# Designing a minibinder against a flavodoxin family protein

An exposed hydrophobic patch poses a double problem for a binder. Aromatic and aliphatic side chains must be covered closely enough to exclude water, yet the backbone and charged groups among them need polar partners or continued access to solvent. Here such a patch lies mostly on the loops of a flavodoxin family protein from Eubacteriales, and the binder is a 70-residue protein with three helices.

Target sequence: MKTGIIVYSHTGHTKQAAELLLDSLRARGRDCELLEVTVSNPKPEANASRIQWTNKPDVEAFDQVVFASPVWGFSLSGVMKAYLESLSSLKGKKVSLFVTHQLPLPWMGGNAAVRQMKKICEDRGGQISAHAVVSWGEKRREQDLAAMVSRLS

Starting binder: QSALEKLAKLFRKLYREGKKEDGELPELSDKELKKLAKLVVERAKNNPNFAGSDFDEEEVAEMLKKIMKN

The two are predicted to dock like this:
């Protein structure tokens, strides 16, 4: 059983959350890798019509995948959306999802971002196992991170 | 349609979907609504539909209060 954590991170917050999950999965004896989605676009979310990939991870080797993204402008990051839409198949893979956002309440964009990721993954044959919304604000960060790690581990 | 009306339409949709998914949603005090409105204005700069708009934090706080009453 091989697990891949596929993360897009704009300011590093989503990657930090993904690293906590990586550490938890490895502490449980799981074979797990963290791979970053990266782009060369200067402002990939603002009016960019095309994504210029510098790293576009292949998920073929993984039996289980976690997709992690920031919320951007109250919905899913356009970079993560484009990445997921570029995948041909997730058939036979167990999929978990999480997003990070600055707003404290999941309904304010976090839930919508998860729903978008879920639909794209399901359209490609992935089976959603778990999902979480992590608020990166000081008040909720610690508890939301712990909840995400617990649900996805 | 004003930028505030477009933002309100978006947040009414998000709130309805949140209630459908999560059931009862947290209530916020007026102090909490003011803090939340500041964050909403900051994050709206990341949405192409709102990036060039100036939002009044007090108007956004009242918008959120009205939405969350329903």
């Amino acid at each position: 059983m091989k697990t891949g954590i596929i993360v897009y991170s704009h300011t590093g917050h989503t990657k930090q959350a993904a690293e906590l999950l990586l550490d938890s999965l490895r502490a449980r004896g799981r074979d797990c890798e963290l791979l970053e989605v990266t782009v060369s676009n200067p402002k990939p979310e603002a009016n960019a019509s095309r994504i210029q990939w510098t790293n576009k991870p292949d998920v073929e080797a993984f039996d289980q995948v976690v997709f992690a993204s920031p919320v951007w402008g109250f919905s899913l990051s356009g970079v993560m959306k484009a990445y997921l839409e570029s995948l041909s198949s997730l058939k036979g893979k167990k999929v978990s999802l999480f997003v990070t956002h600055q707003l404290p309440l999941p309904w304010m964009g976090g839930n919508a971002a998860v729903r978008q990721m879920k639909k794209i993954c399901e359209d490609r044959g992935g089976q959603i196992s778990a999902h979480a919304v992590v608020s990166w604000g000081e008040k909720r960060r610690e508890q939301d991170l712990a909840a995400m790690v617990s649900r996805l581990s | 349609q004003s930028a505030l009306e477009k933002l309100a339409k978006l947040f009414r949709k998000l709130y309805r979907e949140g209630k459908k998914e999560d059931g009862e949603l947290p209530e916020l005090s007026d102090k909490e609504l003011k803090k939340l409105a500041k964050l909403v204005v900051e994050r709206a700069k990341n949405n192409p539909n709102f990036a060039g708009s100036d939002f009044d934090e007090e108007e956004v706080a009242e918008m959120l209060k009205k939405i969350m009453k329903n």

All structures here are computed, so every effect on binding is a prediction rather than a measurement.

In the starting model, the binder's first two helices gather around target F74. Helix 1 also covers target W107 and M108 and forms salt bridges with R115, while helix 2 runs past target Q102, L103 and P104. Each mutant is built from the running best and compared with it.

## F11M

Applied to the starting binder, F11M is predicted to be detrimental to binding. Binder F11, in helix 1, lies against target F74, W107 and M108, whereas methionine reaches only F74. A broad, rigid ring probably spans these side chains in a way that a narrow, flexible chain cannot. The starting design remains the running best.

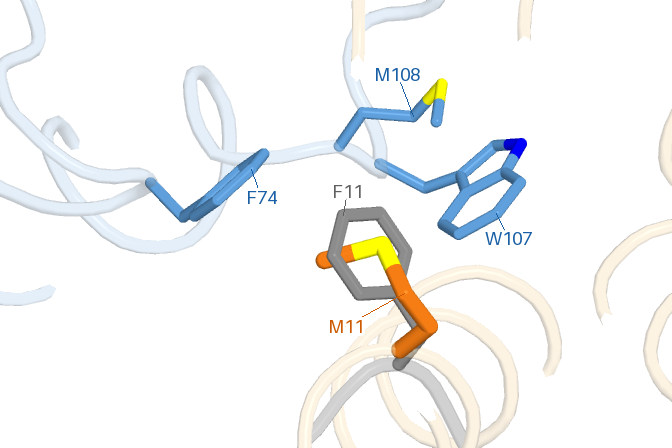
F11M beside target F74, W107 and M108, with the old side chain in gray, the new one in orange and target residues in blue. In every panel, a dashed line is a polar contact in that particular model; the description keeps to bonds found in a majority of the models.

## R43E

The predicted consequence of R43E for complex formation is a gain. In helix 2, binder R43 rests on target F74, Q102 and L103. Glutamate instead lies against G73 and F74 and hydrogen-bonds to the G73 backbone, while binder L7 also comes into contact with F74. A carboxylate can accept a hydrogen bond from a backbone NH, which arginine's side chain cannot, and this may explain the gain. R43E is carried forward.

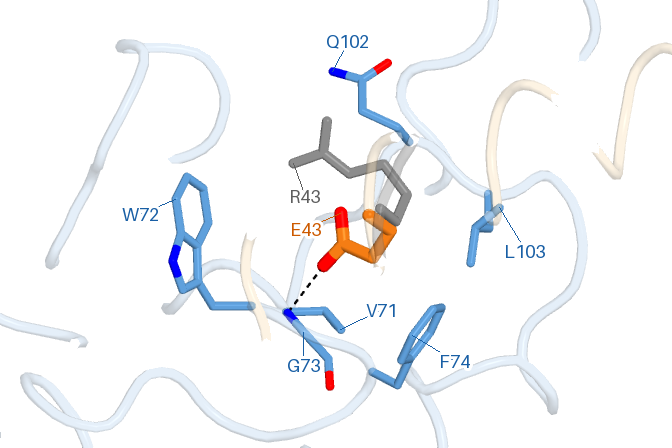
R43E with target W72, G73, F74, Q102 and L103.

## D22G, E42A and E57D

If D22G, E42A and E57D are made together, the binder is expected to bind about equally well. Glycine removes the hydrogen bond from binder D22, in helix 1, to target N111, and a salt bridge appears between binder E24 and target R140. Positions 42 and 57, in helices 2 and 3, have no lasting target contact before or after. The N111 bond may be dispensable, or the new bridge may offset its loss. None of these substitutions is kept.

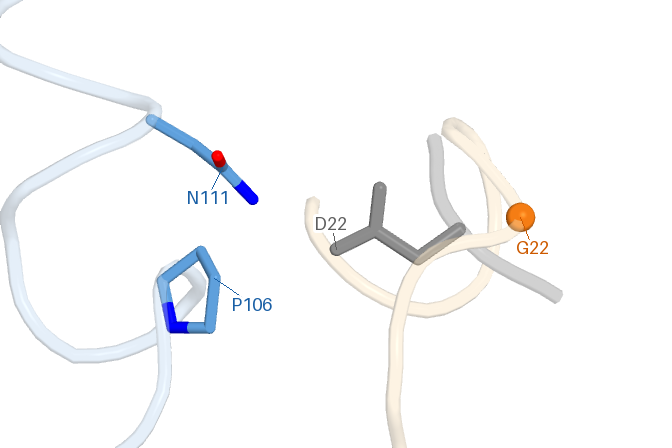
D22G near target P106 and N111.

## L14M, E17R and L36A

Modeled together, L14M, E17R and L36A appear to enhance binding. In helix 1, methionine at 14 keeps leucine's contact with target M108 but trades W107 for F74. Arginine at 17 still lies against target R115, although like charges now meet where there was a salt bridge. In helix 2, alanine at 36 retains target P104 and gives up M108.

Elsewhere, binder L28 gains target L105, binder L39 gains target Q102, and binder D22 loses its bond to N111. Hydrophobic repacking may outweigh the less favorable charge pairing, but no single substitution can be credited. All three enter the running best, alongside R43E.

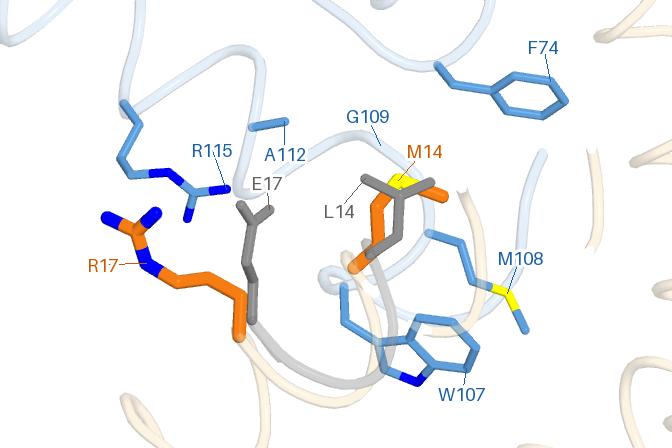
L14M and E17R with target F74, W107, M108 and R115.

## D22E, E43Q and A44L

The combination of D22E, E43Q and A44L is predicted to be detrimental to binding. Glutamate at 22 restores the hydrogen bond to target N111, but glutamine at 43 loses the one to the G73 backbone. Leucine at 44, in helix 2, touches target F74 as alanine does, while binder L7, F11 and N46 lose hold of F74, M108 and W72, respectively. Either the lost backbone bond or crowding at 44 could be responsible. The mutant is set aside.

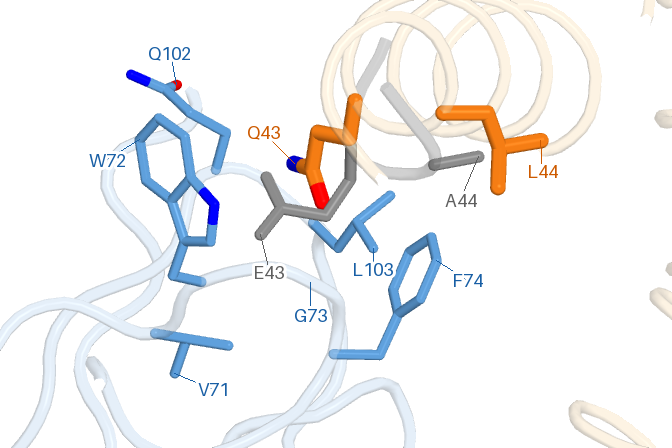
E43Q and A44L with target W72, G73, F74 and L103.

## L10D, F11Y and A44N

For L10D, F11Y and A44N, the computed consequence is a large loss in binding. Tyrosine preserves the contacts of binder F11. Aspartate at 10, in helix 1, puts a charge against target F74 where leucine offered hydrocarbon, and asparagine at 44 only grazes that ring. Binder V40 and E43 also lose contact with it. Surrounding a phenyl ring with polar groups probably costs their hydration for little return, though the individual effects are not separated. The running best stands.

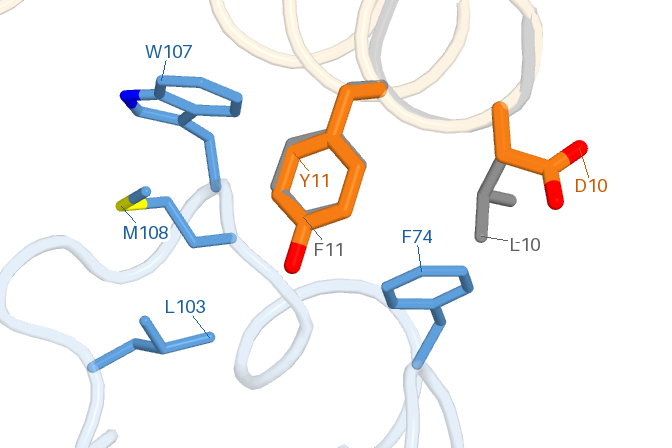
F11Y and L10D with target F74, L103, W107 and M108.

## A44F

If A44F alone is made, the binder is expected to bind far worse. The new ring still touches target F74, but binder L7 loses that residue, N46 loses target W72, and N47 loses its hydrogen bond to the target G73 backbone. Alanine apparently fills a tight space, so extra bulk disturbs the neighboring contacts even when it is suitably hydrophobic. A44 is retained.

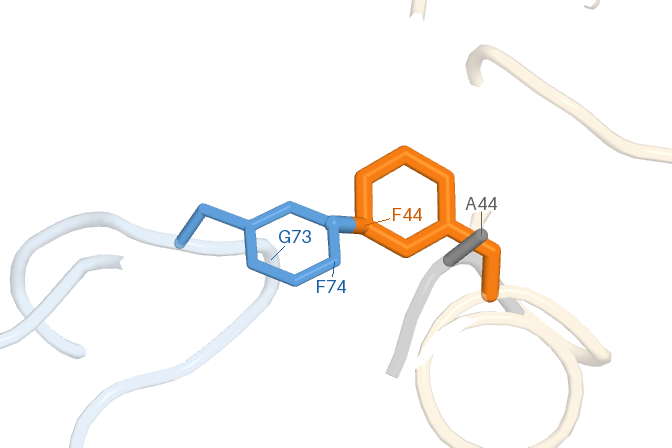
A44F beside target G73 and F74.

## R17Q

In the model, R17Q appears to leave binding essentially unaffected. Glutamine still rests on target R115 without the clash of positive charges, and binder D22 regains its hydrogen bond to target N111. Since neither change brings a clear benefit, charge at position 17 probably matters little, perhaps because water screens it. R17 stays in the running best.

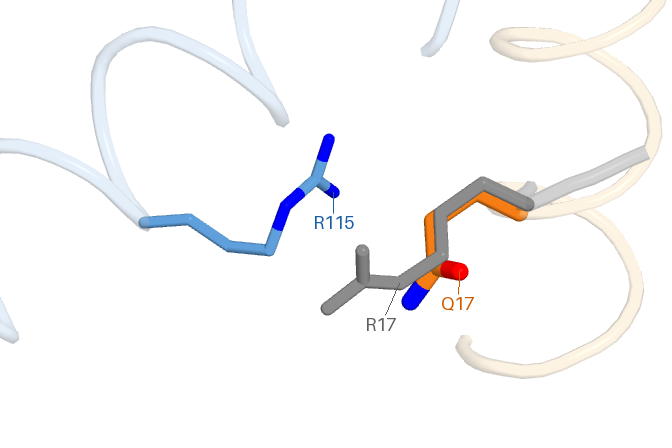
R17Q beside target R115.

## A44P

Applied to the running best, A44P is predicted to be detrimental to binding. Proline keeps the contact with target F74, and binder L28 and E32 gain packing against target P104 and K139, so the contacts do not explain the loss. Proline lacks a backbone NH and may distort this part of helix 2. The substitution is dropped.

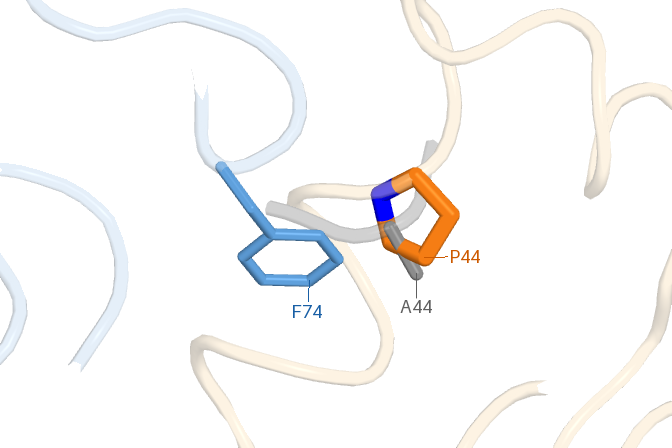
A44P beside target F74.

## E24D, K34E and V41I

Together, E24D, K34E and V41I make no clear difference to predicted complex formation. Binder position 24 lies in a loop, 34 and 41 lie in helix 2, and none engages the target steadily in either form. Binder E43 adds a hydrogen bond to the target F74 backbone and a contact with L103, while binder M14 loses F74. These indirect shifts seem to be minor or to cancel, and the mutant is not adopted.

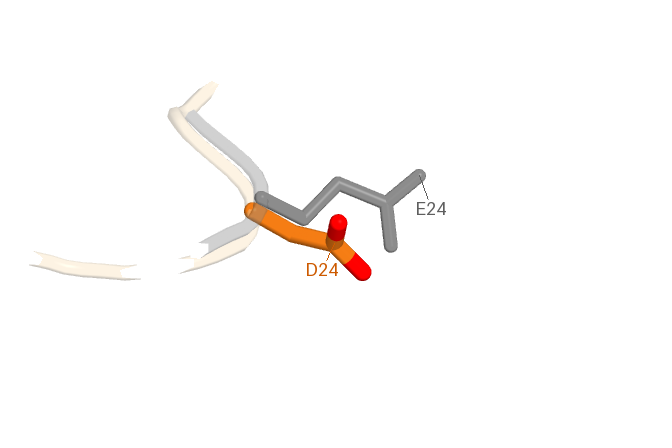
E24D, with no target residue close enough to be drawn.

## F11R, A36E and A44F

If F11R, A36E and A44F are combined, the binder is expected to bind far worse. No reliable arrangement of the complex emerges, so the new contacts cannot be read. Charges replace the binder's nonpolar contacts with target F74, W107, M108 and P104, which plausibly hurts, but A44F already causes a large predicted loss by itself. All three are discarded.

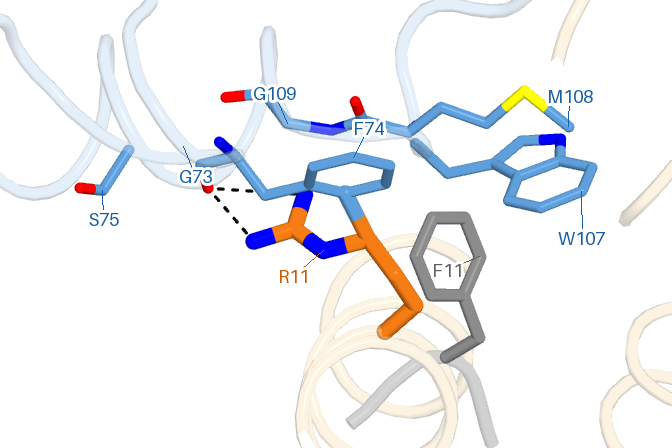
F11R with target F74, W107 and M108.

## F11L, P26Y and E43Q

Modeled as a set, F11L, P26Y and E43Q appear to impair binding. Leucine at 11 keeps target F74 but loses W107 and M108, just as methionine does. Tyrosine at loop position 26 takes over proline's contact with target L105. Glutamine at 43 this time hydrogen-bonds to the target backbone at both G73 and F74. The resemblance to F11M points to the missing ring, although the other substitutions may contribute. The running best is unchanged.

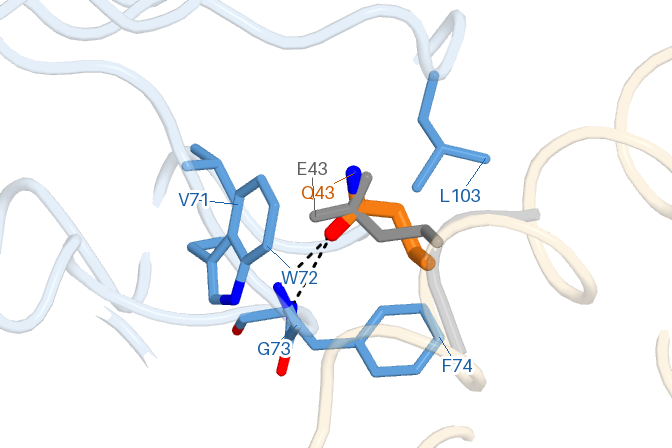
E43Q with target W72, G73, F74 and L103.

## E43D

Applied on its own, E43D is predicted to be roughly neutral for binding. Aspartate preserves the contacts with target G73 and F74, including the G73 backbone bond, and adds a bond to the F74 backbone and packing against W72. This loop seems to accommodate a carboxylate on either length of side chain. With no clear gain, E43 is kept.

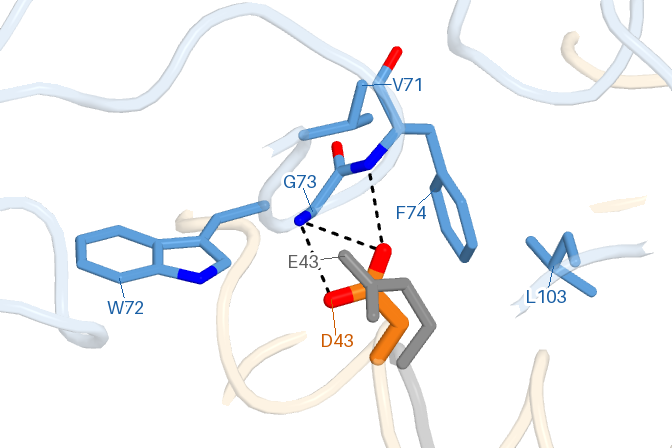
E43D with target W72, G73, F74 and L103.

## L10D, Y15L and F50I

The computed consequence of L10D, Y15L and F50I is a large loss in binding. In the running best, binder L10 touches target F74, Y15 in helix 1 rests on target W107, and loop residue F50 only brushes F74. The mutant yields no trustworthy bound structure. Charge beside F74 is again a suspect, but the removal of two aromatic rings could also matter. Nothing is carried forward.

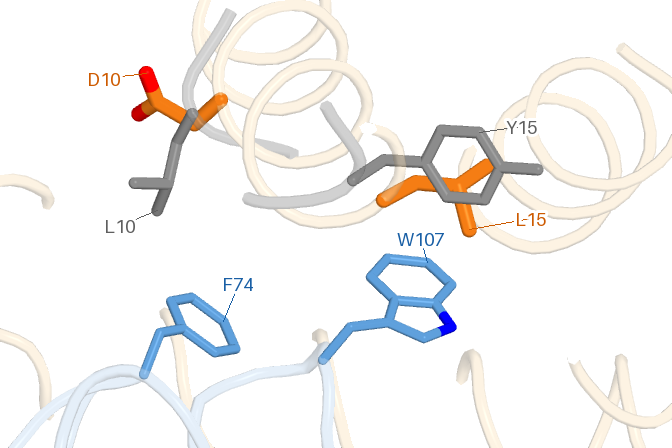
Y15L and L10D with target F74 and W107.

## L10S, E21M and E32K

If L10S, E21M and E32K are made, the binder is expected to bind far worse. Serine at 10 no longer holds target F74. Methionine at 21, in helix 1, touches target R115 but cannot reproduce glutamate's salt bridge, and lysine at 32, in helix 2, abolishes the bridge to target K139. Hydrophobic cover and charge pairing disappear together, so their shares of the loss are unknown. The mutant is not retained.

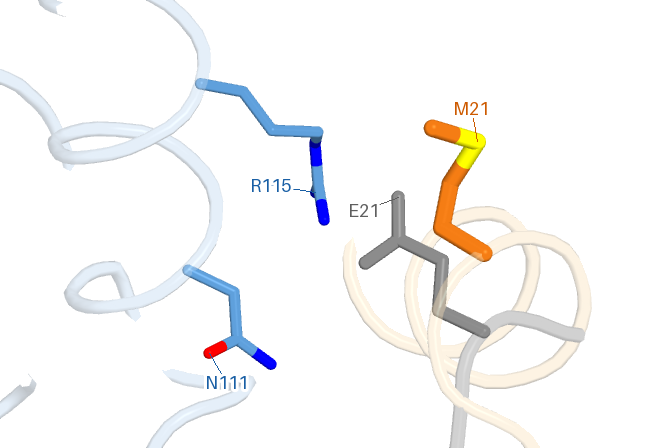
E21M with target N111 and R115.

## L39Q

In the model, L39Q appears to leave binding about the same. Like leucine, glutamine at this helix 2 position lies against target Q102 and L103. Elsewhere, binder E32 gains packing against target K139 and binder M14 loses target F74. The partly polar surface by position 39 probably lets an amide stay hydrated while its methylenes make contact. L39 remains.

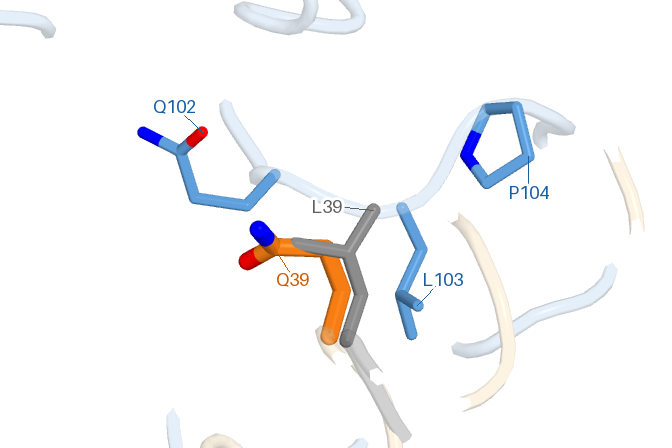
L39Q with target Q102, L103 and P104.

## D22Q, L28F and A44I

Applied together, D22Q, L28F and A44I are predicted to be detrimental to binding. Glutamine at 22, like aspartate, scarcely meets target N111. Phenylalanine at loop position 28 extends leucine's contact with target L105 to P104 and M108, and isoleucine at 44 still touches F74. However, binder L7, F11 and A36 lose target F74, M108 and P104, respectively. The larger side chains may displace established packing, consistent with other bulky residues at 44. These substitutions are left out.

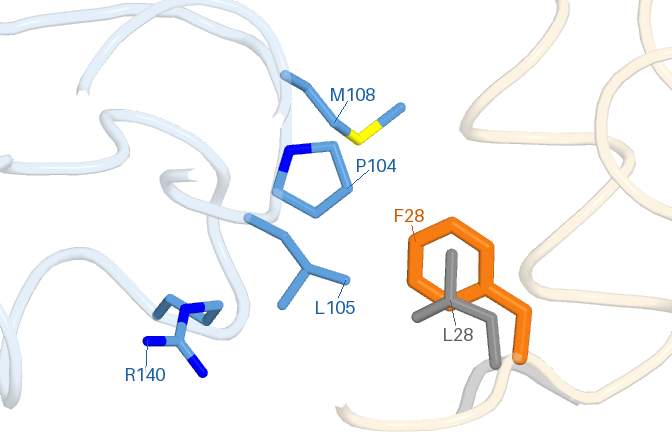
L28F with target P104, L105, M108 and R140.

## What the target asks of a binder

The best design overall carries L14M, E17R, L36A and R43E. Its interface is modeled with confidence, and it is predicted to bind far better than the starting design.

Final binder: QSALEKLAKLFRKMYRRGKKEDGELPELSDKELKKAAKLVVEEAKNNPNFAGSDFDEEEVAEMLKKIMKN

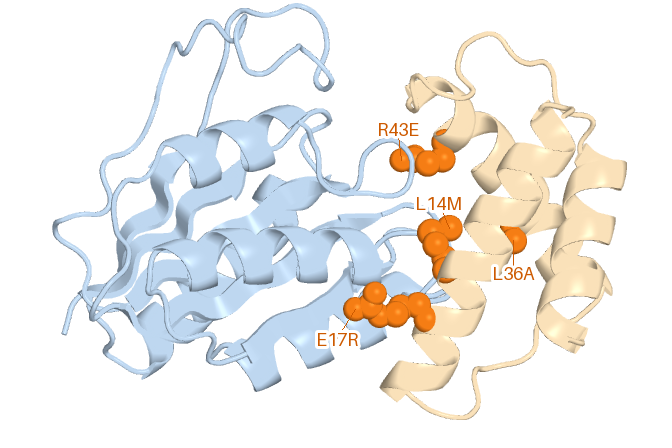
The whole final complex, with the target in pale blue, the binder in pale orange and the side chains that differ from the start as orange spheres.

The predictions favor a close, nonpolar enclosure for target F74, supplied by binder L7, L10, F11, M14, V40 and A44. Position 11 is best served by an aromatic ring that also reaches target W107 and M108, with binder Y15, L25 and M68 adding cover on W107. Position 44 favors alanine, since every mutant replacing it fares worse. Leucine is the safer choice at 10, although polar replacements appear only in combinations. M14 and A36 are supported as part of a group.

Beside this hydrophobic center, the models favor glutamate or aspartate at binder position 43 to meet the target backbone at G73, which binder N47 also engages. The salt bridges from binder E21 to target R115 and from binder E32 to target K139 are prudent to keep, though neither is tested alone. Binder positions 17 and 39 tolerate glutamine, and position 22 appears permissive.

The changes to avoid, by these predictions, are bulk or proline at 44, loss of the ring at 11, arginine at 43, and polar replacements for the nonpolar residues that enclose target F74.